The binder covered a patch of bacterial acylphosphatase made up of a glycine-rich loop, the start of the helix that follows it, part of a strand, neighbouring loops and the C-terminal tail. The surface mixed exposed aromatic rings with an arginine and open stretches of backbone.

Target sequence: MNEDIYAVNLYVSGRVQGVGFRFYTVRVAKRFGITGWVRNLYDGRVEIYAEGRKPNVQGFIEEIKVGPPSAHVSNVVEHWKKIPKHHFGDFSITF

The starting design was a 90-residue minibinder: MEERERRELERLLDKFLYFQVEDVDYFVEEGEDEEFLYREVLNMYLRQFRKAARRYPGVSEEIKEEFLRRLEEGFRDAVERARRRRRRRR

Folding the sequences together gives this model.
């Protein structure tokens, strides 16, 4: 009944840069209908902002915890919030 | 004003060049062909740099185009280096 939109900020640690992680993230986001962005941080982590309906965001996060074949995800920090509407119209790599 | 914005955009270009090398190295090692590299990887970097450069109206279009050429040249150089390394590791 309620069509709530959720956002999550994710901080992904491990061997997650230089393994195609951001490109994997774009593919998964499109599959789950997620909007937002992904970027590499200079400290070696990957940061993601993802928005969508809660089950879709949850499914997206589960795929992020798996990662692409060459990655090793050691930790994912999640900061959830409910938002009134989508802030982004697509999902893209940013810097 | 123009000089400050130019320096900021050039620092952003350096960031793009840095991460671009990592992506190129990965995809070349995975065996991706030039069509994929240019269509998927370079095109993404060029698109995102153009988008970011719009926030720097004090930088001339000539300078922005020069920075885009440097990004593309850096990409091409990274591809060449990565392919030489891959061939040597038979």
């Amino acid at each position: 009944m309620n069509e709530d939109i959720y956002a999550v900020n994710l901080y992904v640690s491990g061997r997650v840069q230089g393994v195609g992680f951001r490109f994997y993230t774009v593919r998964v986001a499109k599959r789950f209908g997620i909007t937002g962005w992904v970027r590499n941080l200079y400290d070696g982590r990957v940061e993601i902002y993802a928005e969508g309906r809660k089950p879709n965001v949850q499914g997206f996060i589960e795929e992020i915890k798996v990662g692409p074949p060459s990655a090793h995800v050691s930790n994912v920090v999640e900061h959830w919030k409910k938002i009134p509407k989508h802030h982004f119209g697509d999902f893209s790599i940013t810097f | 004003m123009e000089e400050r914005e130019r320096r900021e955009l050039e620092r952003l270009l350096d960031k793009f060049l840095y991460f671009q090398v990592e992506d190129v190295d990965y995809f070349v090692e995975e065996g991706e062909d030039e069509e994929f590299l240019y269509r998927e990887v370079l095109n993404m970097y060029l698109r995102q740099f153009r988008k970011a450069a719009r926030r720097y109206p004090g930088v001339s279009e000539e300078i922005k185009e020069e920075f885009l050429r440097r990004l593309e040249e850096g990409f091409r150089d990274a591809v060449e280096r990565a392919r030489r390394r891959r061939r040597r590791r038979r």

Its first helix lay against the target's Gly18 to Gly20 loop, Arg22, Phe23, Asn40, Tyr42, Ser70 and Phe95. Its second helix met the target's Arg22, Phe23, Ile93 and Phe95.

Nothing here was measured: the structures were predicted, and each effect came from comparing one computed interface with another. Every mutant was made from, and judged against, the best design at that point, called the template.

## Tyr45 to Trp

Tyr45, on the binder's second helix, hydrogen-bonded to the target's Arg22 and packed against its Phe95. With Trp there, the mutant was expected to be a much weaker binder. It could not be placed on the target with confidence, so its contacts were unknown. Trp is bulkier and lacks the hydroxyl, so it may have both crowded the site and lost the bond to the arginine.

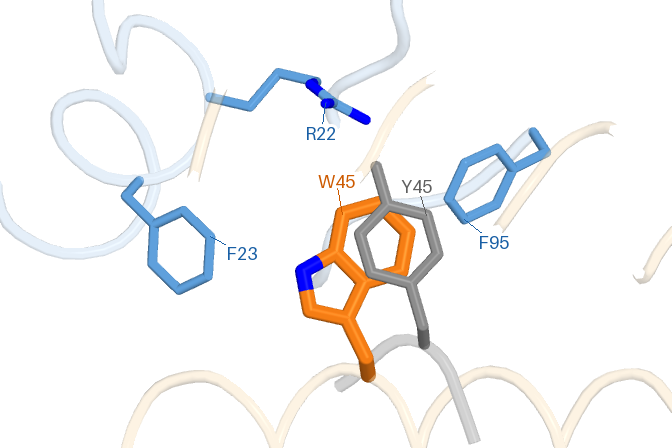
Binder Tyr45 to Trp beside the target's Arg22, Phe23 and Phe95, with the old side chain in gray, the new one in orange and target residues in blue. Only one of the repeated predictions is pictured each time, with dashes for its possible hydrogen bonds; the text follows the consensus of the predictions, so the two can differ.

## Glu22 to Gln

The binder's Glu22, on the first helix, only grazed the target's Gln17, Gly18 and Asn40. Changing it to Gln gave what was expected to be a stronger binder, and this mutant became the template. Gln made the same faint contacts, so they did not explain the gain. Possibly a neutral amide was easier than a carboxylate to place beside these uncharged groups.

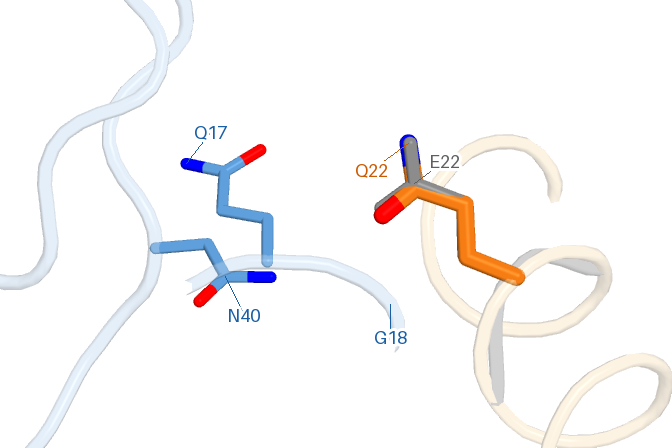
Binder Glu22 to Gln near the target's Gln17, Gly18 and Asn40.

## Phe16 to Met

Phe16, also on the binder's first helix, packed against the target's Phe95. The Met mutant was expected to be a stronger binder and took over as the template, which now carried Gln22 and Met16. Met leaned on the same ring, and no new contact appeared. Its flexible hydrophobic chain may have fitted around Phe95 more easily than a rigid ring did.

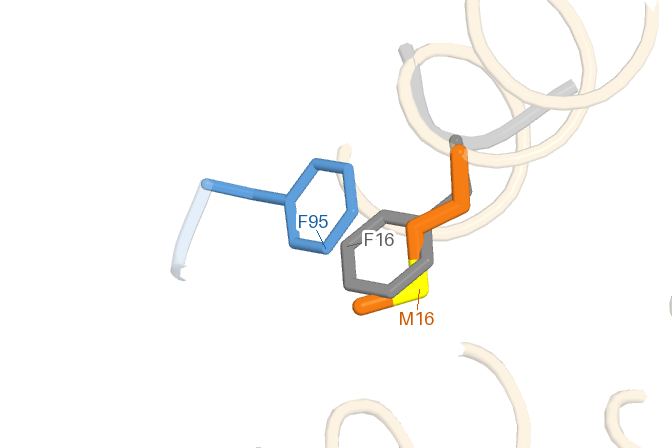
Binder Phe16 to Met next to the target's Phe95.

## Asp23 to Thr

Asp23, on the binder's first helix, formed a salt bridge with the target's Arg22 and rested against its Phe23. A far weaker binder was expected when Thr replaced it. Thr still touched Phe23 and hydrogen-bonded to Arg22, but the charge pairing was gone, and the binder's Met44 lost contact with the target's Phe95. A neutral hydroxyl was apparently a poor substitute for a carboxylate.

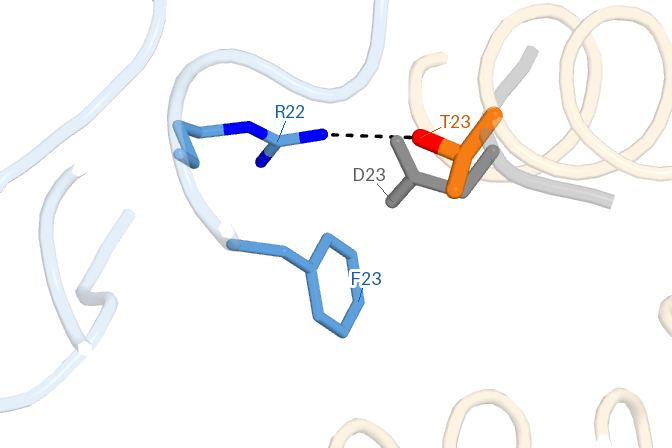
Binder Asp23 to Thr with the target's Arg22 and Phe23.

## Ala52 to Gln

Ala52, on the binder's second helix, had no steady contact with the target. The Gln mutant was expected to bind about as well as the template and was not kept. Gln reached the target's Thr94 with a hydrogen bond, and the binder's Gln48 gained one to the backbone of the target's Ile93. Such bonds at an exposed rim may do little more than replace bonds to water.

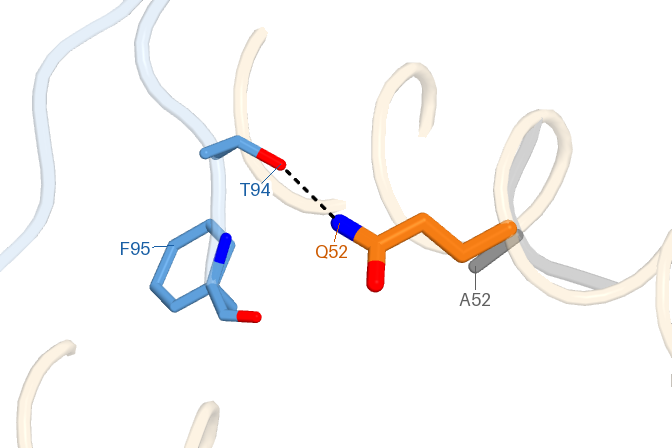
Binder Ala52 to Gln near the target's Thr94 and Phe95.

## Glu32 to Tyr

Glu32 sat in the loop between the binder's first two helices, with no lasting target contact. Mutation to Tyr left the expected binding essentially unchanged, and the template stayed. Tyr found no partner either, probably because the position lay too far from the target.

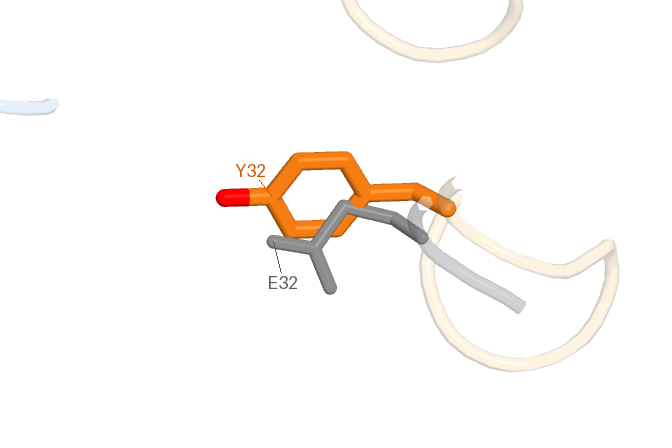
Binder Glu32 to Tyr, with no target residue close enough to be drawn.

## Lys15 to Leu

Lys15, on the binder's first helix, lay against the target's Tyr42 and Phe95. With Leu in its place, the binder was expected to be neither stronger nor weaker, and the mutation was dropped. Leu made no steady contact, and the binder's Phe19 lost its packing on Tyr42, while its Gln48 gained a hydrogen bond to the backbone of the target's Ile93. Either the lost contacts mattered little or the new bond offset them.

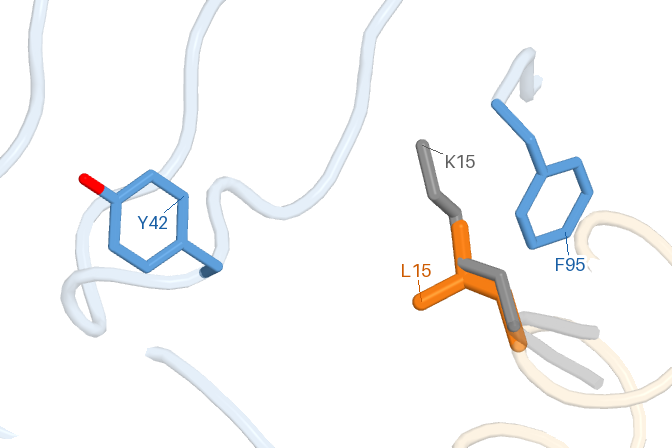
Binder Lys15 to Leu beside the target's Tyr42 and Phe95.

## Phe27 to Leu

The ring of Phe27, on the binder's first helix, packed against the target's Phe23. The Leu mutant was expected to be a much weaker binder. Leu still touched Phe23, though the binder's Tyr26 no longer reached the target's Ser70. Hydrophobic contact alone seemed insufficient, perhaps because a branched chain could not match the fit between two phenyl rings.

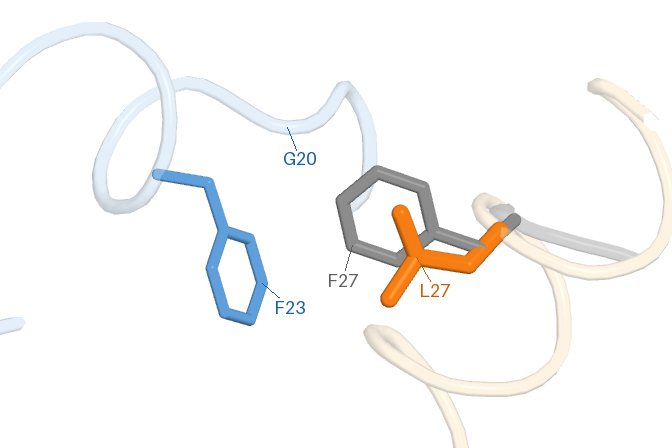
Binder Phe27 to Leu near the target's Gly20 and Phe23.

## Phe19 to Pro

In the template, Phe19 extended from the binder's first helix onto the target's Asn40 and Tyr42. Pro at this position was expected to make a far weaker binder. It merely brushed the target's Arg22, and the binder's Lys15 came away from the target's Tyr42 and Phe95. Pro removed a large ring and also lacks the backbone NH that a helix relies on, so lost packing and a distorted helix could both have contributed.

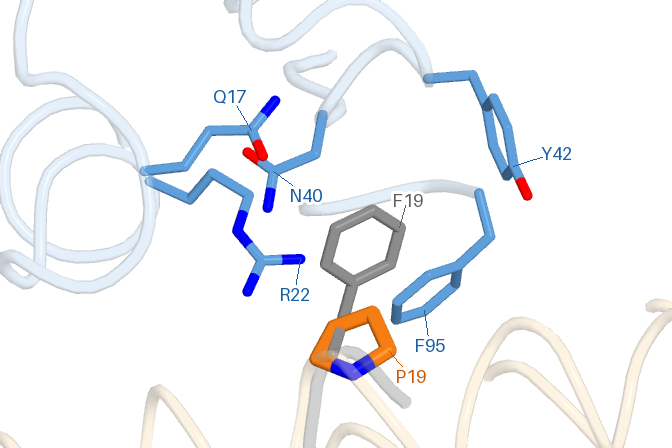
Binder Phe19 to Pro among the target's Gln17, Arg22, Asn40, Tyr42 and Phe95.

## Asp23 to Leu

This mutation put Leu in place of the binder's Asp23, which paired with the target's Arg22 and touched its Phe23. The result was expected to be a much weaker binder, and no reliable bound arrangement emerged. Leu could offer the arginine neither a charge nor a hydrogen bond, which probably outweighed any hydrophobic contact with Phe23.

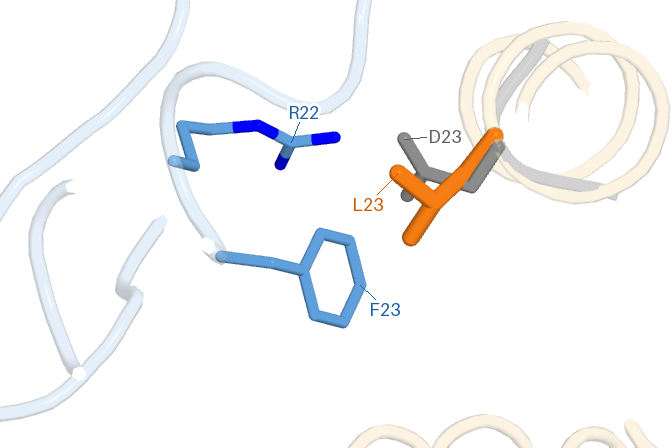
Binder Asp23 to Leu, laid onto the template's pose, with the target's Arg22 and Phe23.

## Glu40 to Ile

Glu40, on the binder's second helix, made only glancing contact with the target's Phe23. The Ile mutant was expected to be an equally good binder, and the template was retained. Ile came no more firmly onto the ring, which suggested that the position was too peripheral for added hydrophobicity to help.

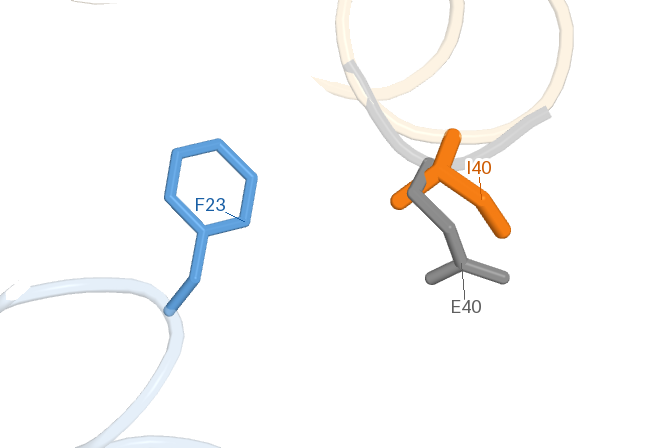
Binder Glu40 to Ile near the target's Phe23.

## Gln48 to Met

From the binder's second helix, Gln48 packed against Ile93 and Phe95 in the target's tail. Replacing it with Met gave what was expected to be a weaker binder. Met kept the contact with Phe95 but lost Ile93. The polar amide may have suited the tail's exposed backbone better, as the hydrogen bond it formed there in the Gln52 and Leu15 mutants suggested.

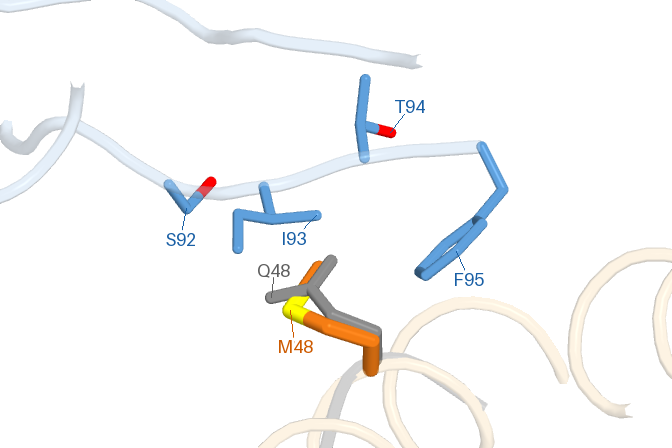
Binder Gln48 to Met alongside the target's Ser92, Ile93, Thr94 and Phe95.

## Asp23 to Phe

Here the binder's Asp23, with its salt bridge to the target's Arg22 and its contact with the target's Phe23, became Phe. This mutant was expected to be a far weaker binder, and its position on the target was uncertain. A ring can in principle stack on an arginine or another ring, but that seemed no replacement for a compact acid. Like Thr and Leu, it removed the negative charge, the likeliest common cause.

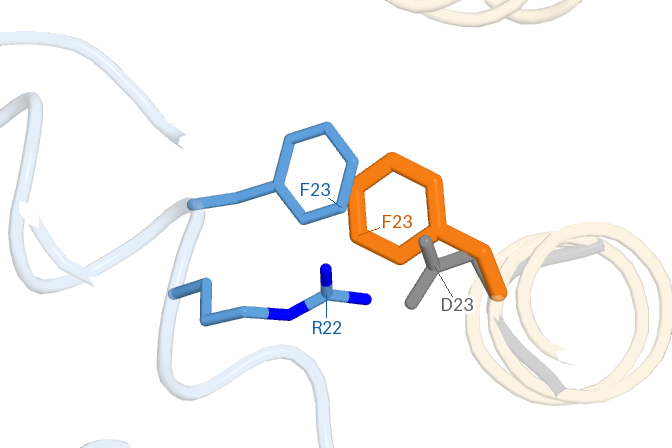
Binder Asp23 to Phe, laid onto the template's pose, with the target's Arg22 and Phe23.

## Tyr26 to Lys

Tyr26, on the binder's first helix, covered the target's Gly18, Val19, Gly20 and Ser70 and hydrogen-bonded to the backbone of Val19. A much weaker binder was expected from the change to Lys. Lys touched Val19 and hydrogen-bonded to Ser70, but lost both glycines and the backbone bond. Glycines leave the backbone open to a flat ring, and a slender charged chain probably covered it poorly.

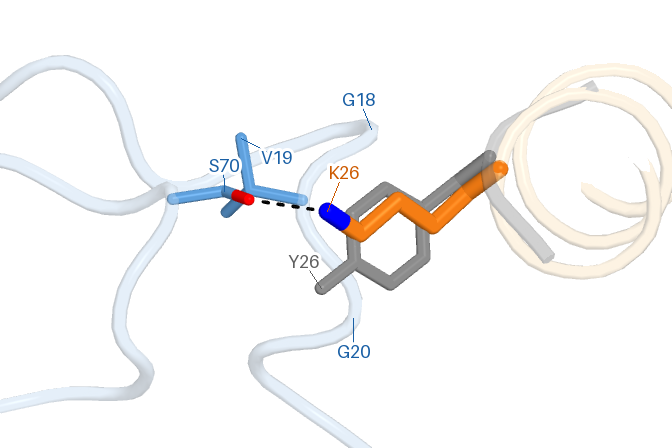
Binder Tyr26 to Lys against the target's Gly18, Val19, Gly20 and Ser70.

## Glu40 to Arg

The binder's Glu40, which scarcely reached the target's Phe23, was changed to Arg. Expected binding stayed about level, and the mutation was not adopted. Arg, too, only skimmed the ring. With acidic, hydrophobic and basic side chains all faring alike, the position appeared to contribute little.

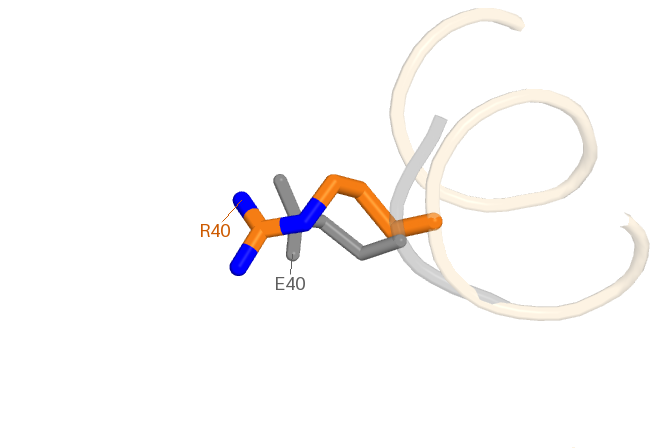
Binder Glu40 to Arg, with no target residue near enough to be shown.

## Tyr26 to His

His replaced the binder's Tyr26, which lay across the target's Gly18 to Gly20 loop and Ser70 and bonded to the Val19 backbone. The mutant was expected to be a comparable binder, so the template kept Tyr. His preserved the packing on all three loop residues and the backbone bond. It lost Ser70, and the binder's Lys15 lost the target's Phe95, at no evident cost. Set beside Lys, this suggested that the loop needed a flat ring able to hydrogen-bond.

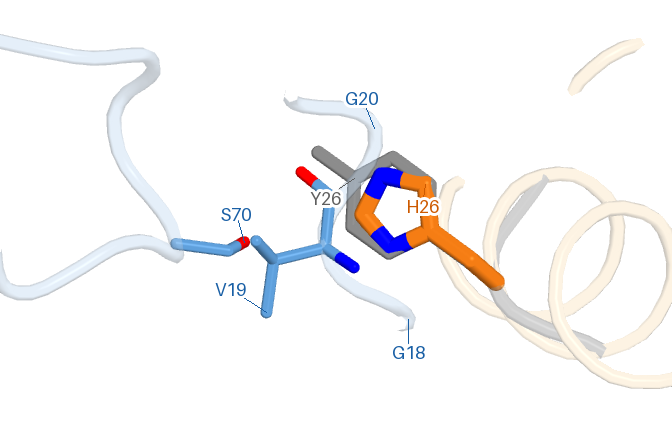
Binder Tyr26 to His against the target's Gly18, Val19, Gly20 and Ser70.

## Phe27 to Met

The binder's Phe27, packed against the target's Phe23, was mutated to Met. This was expected to produce a much weaker binder. Met still met Phe23 and no other contact was lost, so the contacts alone did not account for the drop. As with Leu, the missing phenyl face was a plausible cause, even though the same swap had been favorable at binder position 16.

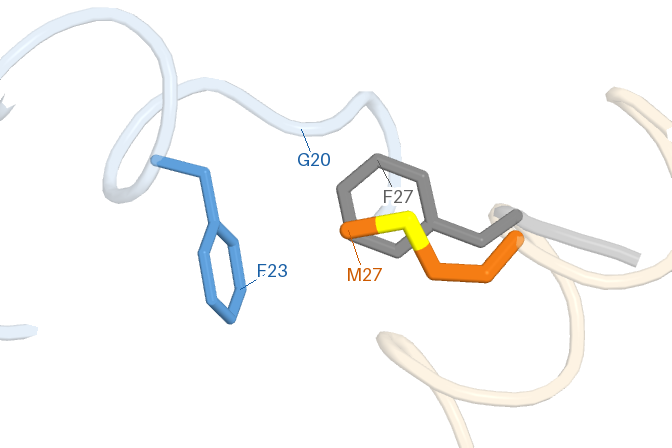
Binder Phe27 to Met near the target's Gly20 and Phe23.

## Phe27 to His

In this mutant, His replaced the binder's Phe27 against the target's Phe23. It was expected to be a far weaker binder. His hardly reached Phe23, and the binder's Asp23 also lost contact with that ring. Aromatic character was apparently not enough when the ring was small and polar. Together with Leu and Met, this pointed to a need for a large, flat, nonpolar side chain.

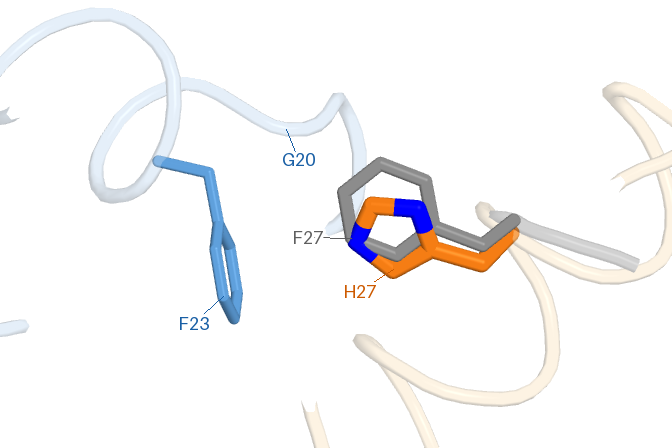
Binder Phe27 to His near the target's Gly20 and Phe23.

## What the target wanted

The best design overall carried two mutations, Glu22 to Gln and Phe16 to Met. It was expected to be a much stronger binder than the starting design, and its interface was predicted with confidence.

Final sequence: MEERERRELERLLDKMLYFQVQDVDYFVEEGEDEEFLYREVLNMYLRQFRKAARRYPGVSEEIKEEFLRRLEEGFRDAVERARRRRRRRR

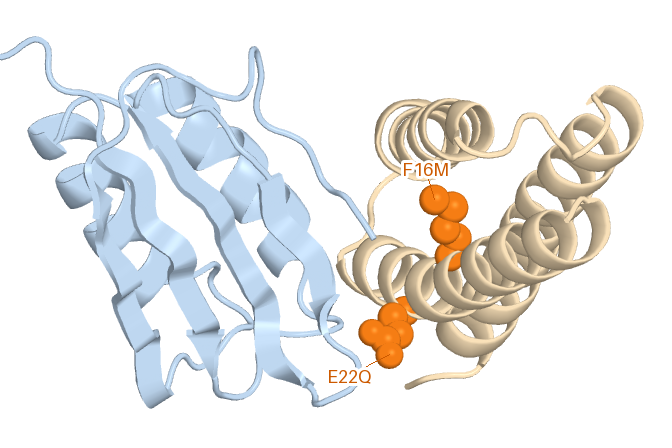
The whole final complex, with the target in pale blue, the binder in pale orange and the side chains that differ from the start as orange spheres.

The predictions favored an interface centered on the target's Arg22, Phe23 and glycine-rich loop. On the binder, that meant Asp23 to pair with the arginine, Tyr45 to hydrogen-bond to it, Phe27 against the target's Phe23, and Tyr or His at position 26 to cover the loop and bond to its backbone. The binder's Phe19 covered the target's Asn40 and Tyr42.

Along the target's tail, the predictions preferred the binder's flexible Met16 against Phe95 and its polar Gln48 beside Ile93. The binder's Met44 bridged the target's Phe23, Ile93 and Phe95, but was never varied. At binder position 22, neutral Gln was favored over Glu. The mutations tried at binder positions 15, 32, 40 and 52 made little difference, even when they added hydrogen bonds.

In the binder, the predictions argued against removing the charge at position 23, enlarging Tyr45 to Trp, trading Gln48 for Met, putting Lys at 26 or Pro at 19, and replacing Phe27 with an aliphatic chain or a small polar ring.